Client: The target is a periplasmic heavy metal sensor from Verrucomicrobiota, possibly just one domain: MKKSLLFALALGAALACSPSTQAQEKKEGRGRQTVEERMKQLSEALKLTDEQKAKLEPILKEEGEKLRAIFGDANASREEKGKKMQEARKDIAAKVKAVLTPEQAEKYEKLQAEIAAKRKKQ

The starting antibody Fv is: VH: EVQLVQSGAEVKKPGDSLKISCKGSGYDFTEYYIGWVRQKPGKGLEWMGIINPRFSIIRYSPSSLGQVSISVDKSISTAYLQWSSLKASDTAMYYCARTFAILFGSYPVNRFDYWGQGTLVTVSS VL: QSVLTQPPSVSAAPGQKVTISCSGSNSNIRGYFVSWYQQLPETAPKLLIYEFGDRASGIPDRFSGSKSGTSATLGITGLQTGDEADYYCGTYDESTETTVFGTGTKVTVL

Predicted structure:
């Protein structure tokens, strides 16, 4: 629970000072912060419209849930997780591109390649 | 060479304000989150919060929310931790540390690969 | 507010092996990468292990990490006096959407 900038003003959740606490917050906690950060990353790079953001939000939640499930599987080897990750990213990329213009889709692929390269530099 | 250089030690009294700094160099400051971690005397590491310098998105631990402020000045690659009114219980070593801000999809990476040297804050009456 | 439990201390003679456990929950260790940090006396923490047990740059292969279920383990073989330090696990906790650290383990070389 927490912690969009809006929710940061509602200190002491037990005291619920805002009548819109329920309306401001999806009570899943799982990956909500990372979805918000991912959306801002994509929006800055792609100049997303509000309509596109609304369509992308459930897709980004699915992305996070898939990655958590893959990396949390105690029975899968490192190689199996890598293969599953690649399959999940291909599936998610197709869904993301369906929301984007052709120009945005090209930028999306460049962004994904940059992320992969920067992770390898570490 | 990646470095995080923190401001010097502070000796304060209860009720004083304080702002300590963490300056990053040797990398693109906006590509990494800056996290603040405190270590009270004889105790372990406690995560206080994190800021994405590119978007100024901040997340606090429950114990830090409403107690401190995290901010950044991108023009000088510096993150800050600030108190409006210090307490004796704020006596601790304060570290800044960076972690990769570019998410692995919608999945947190949560690896702090470089740490500042620490700022010792002593608050006593 | 640590939610990850570690033994307070472990010890062994030079050349021996120690393991350090880190106990968490379904909201953290099960689904998220665990990192390990070494804090030598009077120094800042240093990253040792991340993601799938990958070692940070310059970390010798006698340090290893793994996880199973809601627990993670740091292993140190060929123990040396320079390994005397405090060791912390760290991960993401989805229920609070925060980073959490373990309680810390002091390693003593006998």
């Amino acid at each position: 629970m927490k912690k969009s900038l809006l929710f940061a003003l509602a200190l002491g959740a037990a005291l619920a000072c805002s009548p819109s606490t329920q309306a401001q917050e999806k009570k899943e906690g799982r990956g909500r912060q990372t979805v918000e950060e991912r959306m801002k990353q994509l929006s800055e790079a792609l100049k997303l419209t509000d309509e596109q953001k609304a369509k992308l939000e459930p897709i980004l939640k699915e992305e996070g849930e898939k990655l958590r499930a893959i990396f949390g599987d105690a029975n899968a080897s490192r190689e199996e997780k890598g293969k599953k990750m690649q399959e999940a990213r291909k599936d998610i990329a197709a869904k993301v591109k369906a929301v984007l213009t052709p120009e945005q889709a090209e930028k999306y692929e460049k962004l994904q390649a940059e992320i992969a390269a920067k992770r390898k530099k570490q | 060479e990646v470095q995080l250089v923190q401001s010097g030690a502070e000796v304060k009294k209860p009720g004083d304000s304080l702002k300590i700094s963490c300056k990053g160099s040797g990398y693109d400051f906006t590509e990494y989150y800056i996290g603040w971690v405190r270590q009270k005397p004889g105790k372990g590491l406690e995560w206080m919060g994190i800021i994405n310098p590119r978007f100024s998105i901040i997340r606090y631990s429950p114990s830090s929310l409403g107690q401190v402020s995290i901010s950044v000045d991108k023009s000088i690659s510096t993150a800050y931790l600030q108190w409006s009114s210090l307490k004796a219980s704020d006596t601790a070593m304060y570290y800044c540390a960076r972690t990769f801000a570019i998410l692995f999809g919608s999945y947190p990476v949560n690896r702090f690969d470089y740490w500042g040297q620490g700022t010792l804050v002593t608050v006593s009456s | 507010q640590s939610v990850l439990t570690q033994p307070p201390s472990v010890s062994a003679a030079p050349g021996q092996k120690v393991t350090i456990s880190c106990s968490g929950s379904n909201s953290n260790i099960r689904g998220y990468f665990v990192s390990w940090y070494q804090q030598l006396p009077e120094t800042a923490p240093k990253l040792l292990i991340y993601e799938f047990g990958d070692r940070a740059s310059g970390i010798p292969d006698r340090f290893s990490g793994s996880k199973s279920g809601t627990s993670a383990t740091l292993g140190i073989t060929g123990l040396q006096t320079g390994d005397e330090a405090d060791y912390y696990c760290g991960t993401y906790d989805e229920s609070t959407e925060t980073t959490v650290f373990g309680t810390g383990t002091k390693v003593t070389v006998l």

Where does it sit?

Consultant: On a mostly helical, highly charged surface. The heavy chain (HC) meets the stretch from Q33 to E44, the light chain (LC) reaches R78 and K81, and both approach R68, F71 and R119. Residues without HC or LC are the target's, and numbering is sequential along each chain. Every structure and binding effect here is computed, not measured. Each trial is compared with the template, the best design so far.

Client: Weaker or stronger: the binder with HC Y32G and HC N52D?

Consultant: Far weaker, as predicted. Glycine gives up the tyrosine's hydrogen bond to Q122, while the aspartate only grazes Q41 instead of E37. HC Y33 and HC R54 also let go of E37 and E44. Either mutation could be responsible, and neither is kept.

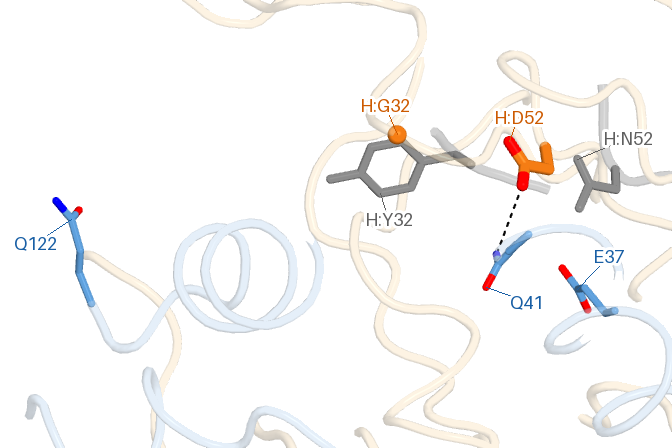
HC N52D and HC Y32G near E37, Q41 and Q122, with old side chains gray, new ones orange and target residues blue. Here and below, any dashes link polar atoms that lie close in one sampled model; the text follows the consensus of the predictions, so the two can differ.

Client: Can you tell me whether HC A101S with LC F52M damages the interface?

Consultant: No, predicted binding benefits, and this becomes the template. Methionine keeps the phenylalanine's contacts with F71, R78 and K81 and adds a backbone hydrogen bond to R78, perhaps because a flexible side chain settles more easily. HC 101 makes no steady contact before or after, though an indirect contribution remains possible.

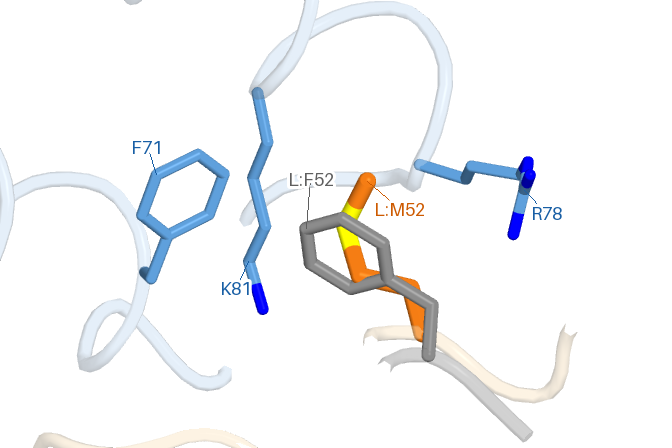
LC F52M with F71, R78 and K81.

Client: What would you expect LC Y92T to do to binding strength?

Consultant: Probably weaken it greatly. The tyrosine only brushes T34, and threonine has no lasting contact, yet the pose moves and HC S106 loses its hydrogen bonds to E63 and the L60 backbone. I infer that the ring supports the neighbouring HC CDR3 loop.

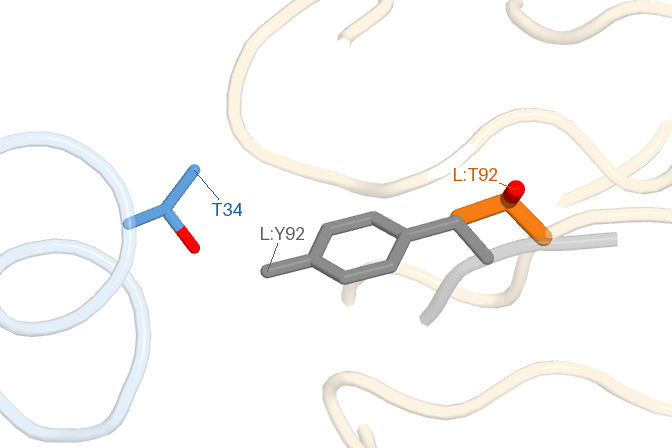
LC Y92T beside T34.

Client: What's HC F55L likely to do to binding?

Consultant: Likely nothing, so the template stands. Leucine lies against K40, Q41 and E44 as phenylalanine does, suggesting that the carbon stretches of these polar side chains need no aromatic partner. The HC R54 salt bridge to E44 disappears at no evident cost.

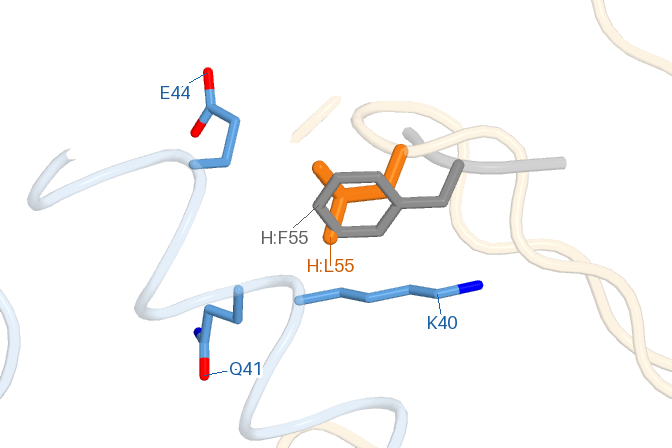
HC F55L with K40, Q41 and E44.

Client: Does binding survive HC Y107I and LC S95Q intact?

Consultant: No, the prediction is much weaker. Isoleucine keeps L67 and R68 and gains G64, but loses the tyrosine's contact with F71, and HC S106 releases the L60 backbone. LC 95 stays clear of the target either way. The missing ring is my suspect, although the pair doesn't isolate it.

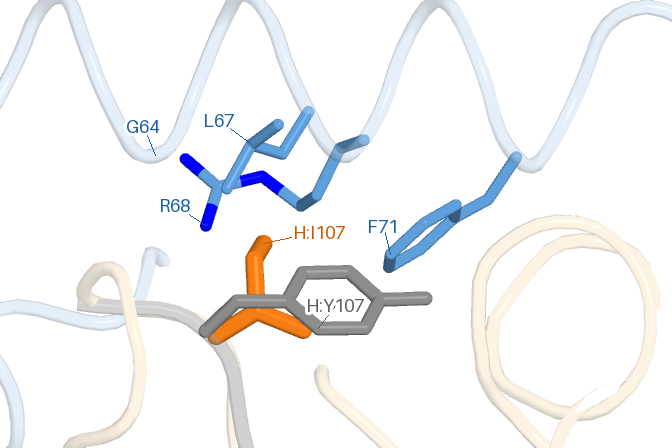
HC Y107I among G64, L67, R68 and F71.

Client: Would HC F55L together with HC F104L compromise the binder's hold?

Consultant: Unlikely; the modelled hold tightens, and both enter the template. HC L55 now touches only E44. HC L104 keeps M85 and R119 but leaves L67 and F71, while HC E31 and HC Y32 gain contacts with K118. Since HC F55L alone is neutral, HC F104L probably makes the difference, perhaps by letting the loop seat more comfortably.

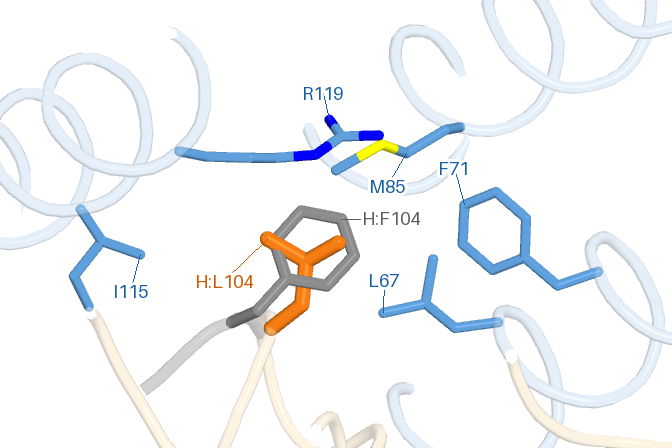
HC F104L with L67, F71, M85, I115 and R119.

Client: Weaker or stronger with HC I58Y and HC R59Y?

Consultant: Predicted to be far weaker, with no reliable placement of the binder. In the template, HC R59 hydrogen-bonds to Q33 and HC I58 has no steady target contact. Losing that bond or accommodating two rings might be the trouble, but the new contacts are unknown.

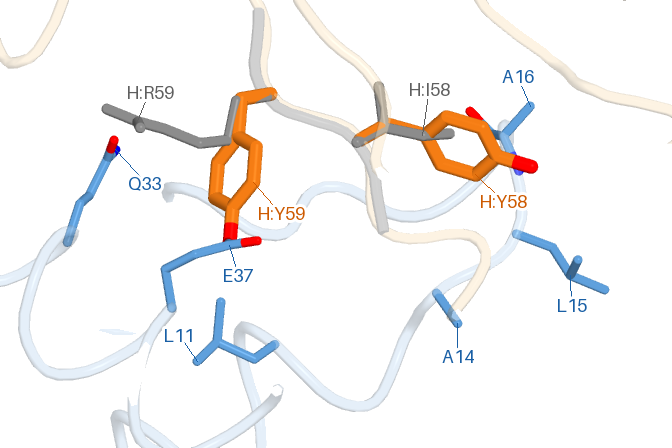
HC R59Y and HC I58Y, laid onto the template's pose, with L11, A14, L15, A16, Q33 and E37.

Client: Would you say LC G31Y damages the interface?

Consultant: No, it likely benefits binding, and it joins the template. Glycine merely skirts R68, F71 and G72, whereas tyrosine rests against R68 and G72. LC R30 gains a hydrogen bond to the G72 backbone, though LC N26 loses its bond to R68. A side chain here seems to fill unused space.

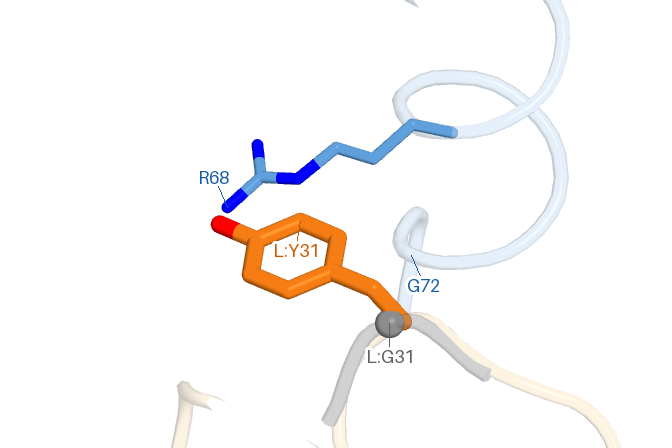
LC G31Y against R68 and G72.

Client: What would you expect from LC Y50I, if anything?

Consultant: Probably no change in binding, so the tyrosine stays. This framework residue leans on Q122, which isoleucine hardly reaches. The pose adjusts and HC L55 picks up Q41, so this contact with the target's tail looks dispensable.

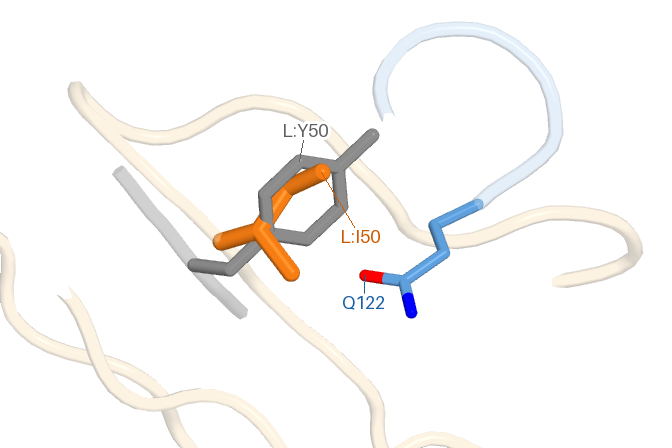
LC Y50I beside Q122.

Client: What's HC L55V likely to do?

Consultant: Likely nothing to binding, and leucine is retained. Valine still meets E44, while the pose moves and HC F100 gains I115. This position appears to accept hydrophobic side chains of quite different sizes.

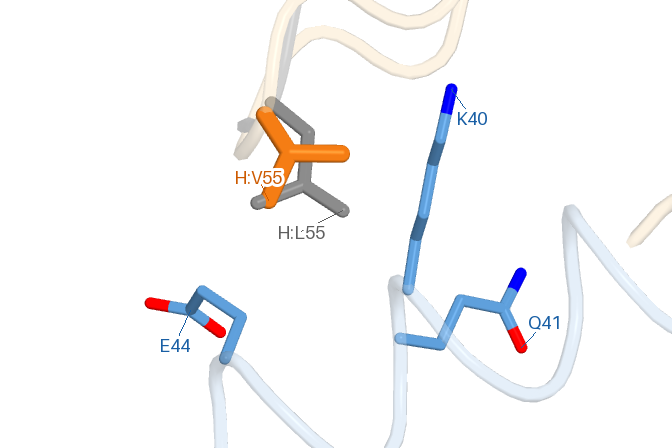
HC L55V with K40, Q41 and E44.

Client: Does binding survive LC Y31T intact?

Consultant: Yes, intact in the prediction, though without a gain that would change the template. Threonine keeps R68 but not G72. The LC R30 bond to G72 and the LC E94 salt bridge to R68 also go. So the advantage over glycine may come from having a side chain against R68, aromatic or not.

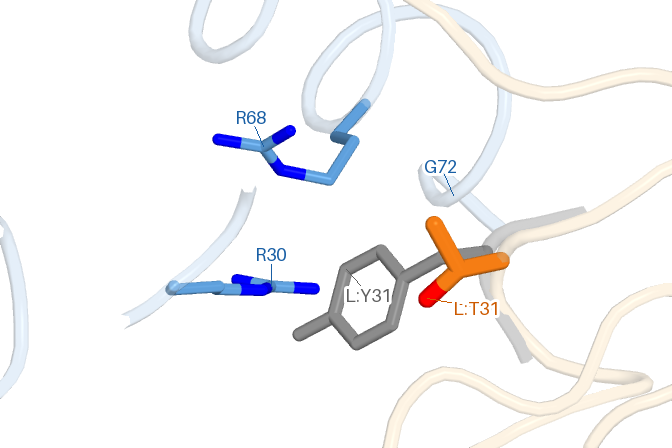
LC Y31T with the target's R30, R68 and G72.

Client: Would HC F100P with LC E94Q compromise the hold?

Consultant: Yes, likely severely, and no trustworthy pose emerges. Proline removes a ring lying along K118 and R119 and restricts the backbone. Glutamine removes the charge that pairs with R68. That salt bridge is lost harmlessly with LC Y31T, so I lean toward the proline as the cause, without proof.

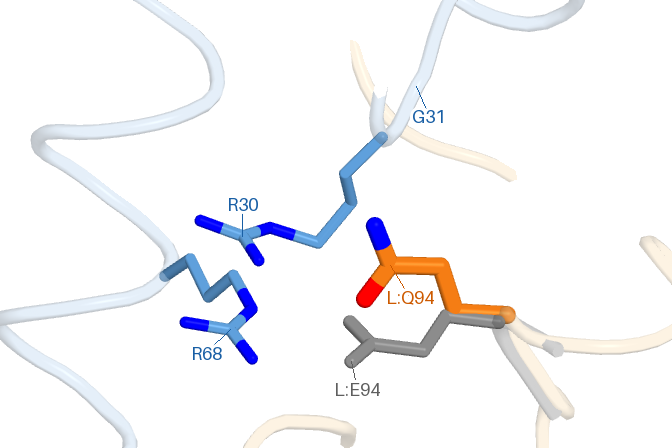
LC E94Q, laid onto the template's pose, with the target's R30, G31 and R68.

Client: Weaker or stronger: HC S106I with LC R30L?

Consultant: Much weaker, by prediction. The serine hydrogen-bonds to E63 and the L60 backbone. Isoleucine touches T34, V35, R38, E63 and G64 but makes none of those bonds, and the binder shifts. LC L30 also forfeits the arginine's bond to G72. Added bulk seems a poor substitute for polar anchoring, though either mutation may contribute.

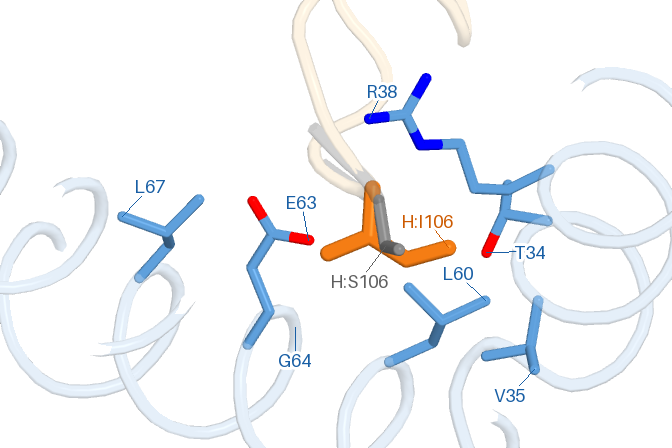
HC S106I among T34, V35, R38, L60, E63, G64 and L67.

Client: Can you tell me whether HC S106Q with HC R111N does damage?

Consultant: Yes, binding likely suffers. Glutamine abandons L60 and E63 and bonds to R89 in an altered pose, so polarity alone may not replace a small serine. Asparagine removes the charge repulsion between HC R111 and R119, but also the hydrogen bond to that residue's backbone and most contact with Q122. The two effects can't be separated.

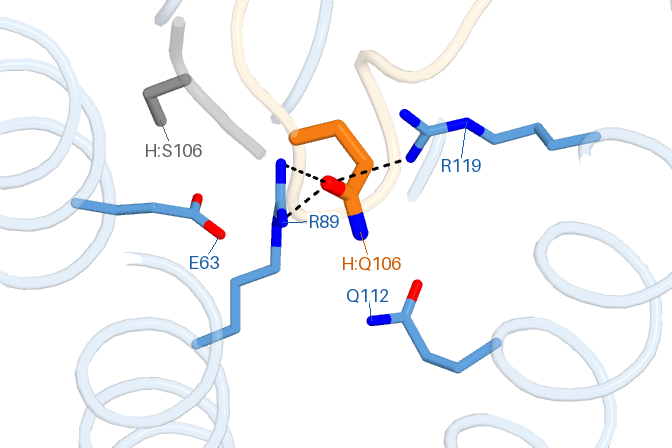
HC S106Q with E63, R89, Q112 and R119, the old binder laid onto the new pose.

Client: What would you expect HC G105L and HC D113N to do?

Consultant: Probably weaken binding a great deal. Leucine presses against R38, which glycine only skims, and asparagine loses the aspartate's hydrogen bond to Q122. The binder moves, giving up the HC E31 backbone bond and HC Y32 contact with K118. The loop may need glycine's compactness or flexibility, but the lost charge could also matter.

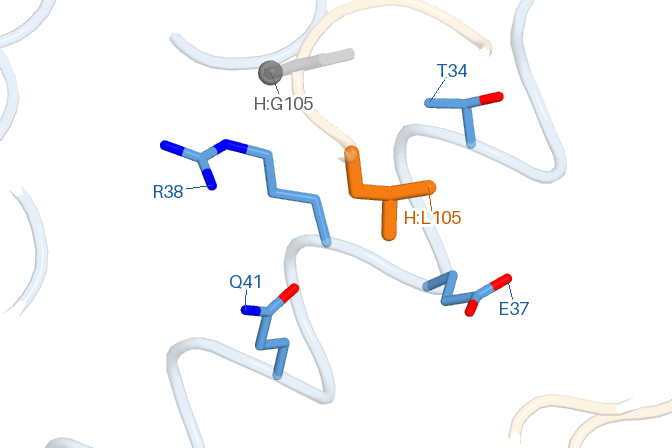
HC G105L with T34, E37, R38 and Q41, the old binder laid onto the new pose.

Client: What are HC F100E and HC Y107F likely to do to binding?

Consultant: Likely diminish it. Glutamate forms a salt bridge with R119 but sacrifices the ring's packing along K118 and R119. HC F107 preserves the contacts with L67, R68 and F71. That suggests complementary charge doesn't repay the lost packing, although the missing tyrosine hydroxyl may count too.

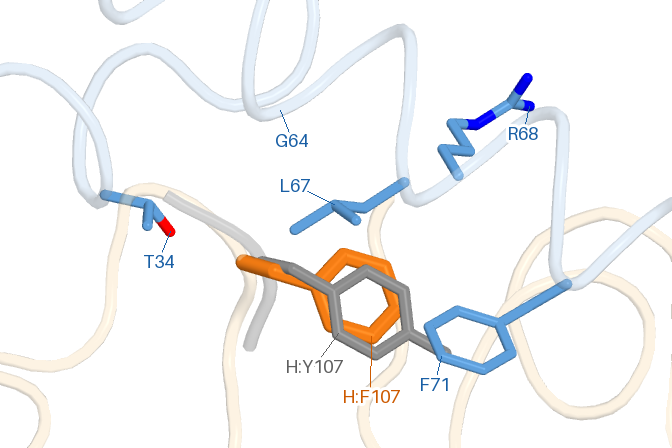
HC Y107F with T34, G64, L67, R68 and F71.

Client: Does binding survive HC L104Q and HC Y107F intact?

Consultant: No, it is predicted to weaken. Glutamine loses the leucine's contact with R119 and only brushes R89 and I115. The pose changes, and HC F107 keeps L67 and R68 but not F71. HC 104 may prefer a nonpolar side chain, but both weaker variants carrying HC Y107F could equally reflect that shared mutation.

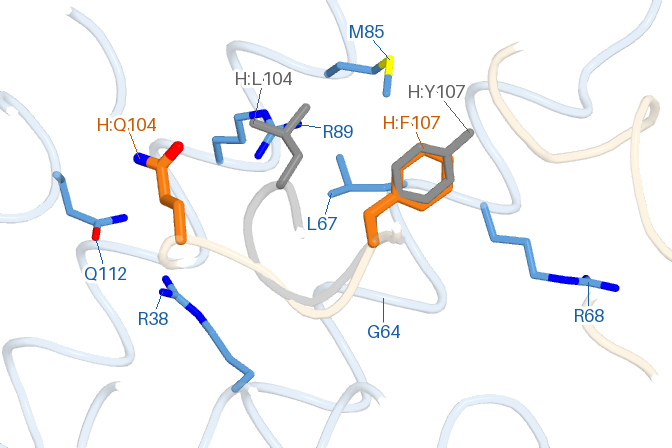
HC Y107F and HC L104Q with R38, G64, L67, R68, M85, R89 and Q112.

Client: Which design comes out best overall?

Consultant: The one carrying HC F55L, HC A101S, HC F104L, LC G31Y and LC F52M. It is predicted to bind far better than the start, with a confidently modelled interface: VH: EVQLVQSGAEVKKPGDSLKISCKGSGYDFTEYYIGWVRQKPGKGLEWMGIINPRLSIIRYSPSSLGQVSISVDKSISTAYLQWSSLKASDTAMYYCARTFSILLGSYPVNRFDYWGQGTLVTVSS VL: QSVLTQPPSVSAAPGQKVTISCSGSNSNIRYYFVSWYQQLPETAPKLLIYEMGDRASGIPDRFSGSKSGTSATLGITGLQTGDEADYYCGTYDESTETTVFGTGTKVTVL

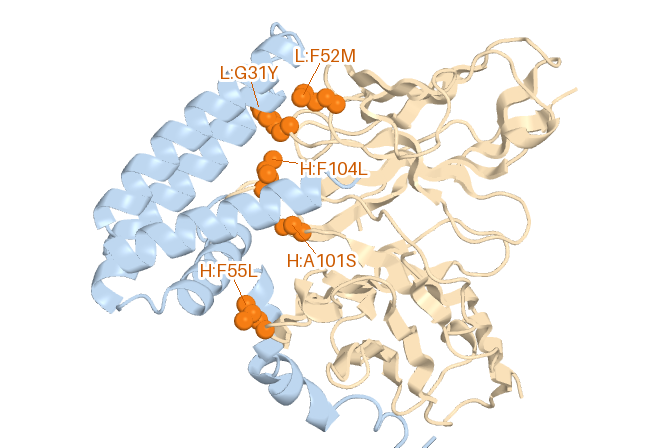
The whole final complex, with the target pale blue, the binder pale orange and side chains that differ from the start as orange spheres.

Client: So what does this target want from a binder?

Consultant: The predictions favor an interface built around HC CDR3: a small serine at HC 106 bonding to L60 and E63, tyrosine at HC 107 across L67, R68 and F71, phenylalanine at HC 100 along K118 and R119, and leucine at HC 104. Much of that evidence comes from paired mutations, so individual preferences are tentative.

On the light chain, they favor methionine at LC 52 against F71, R78 and K81, tyrosine or threonine at LC 31 against R68, and tyrosine at LC 92 despite its slight target contact. HC 55 tolerates phenylalanine, leucine or valine, and LC 50 tolerates isoleucine.

They argue against enlarging HC G105 or HC S106, shrinking LC Y92, and trading nonpolar packing for polar groups simply because the target is charged. The modelled preference is for side chains that lie along its lysines and arginines while leaving the central loop's hydrogen bonds in place.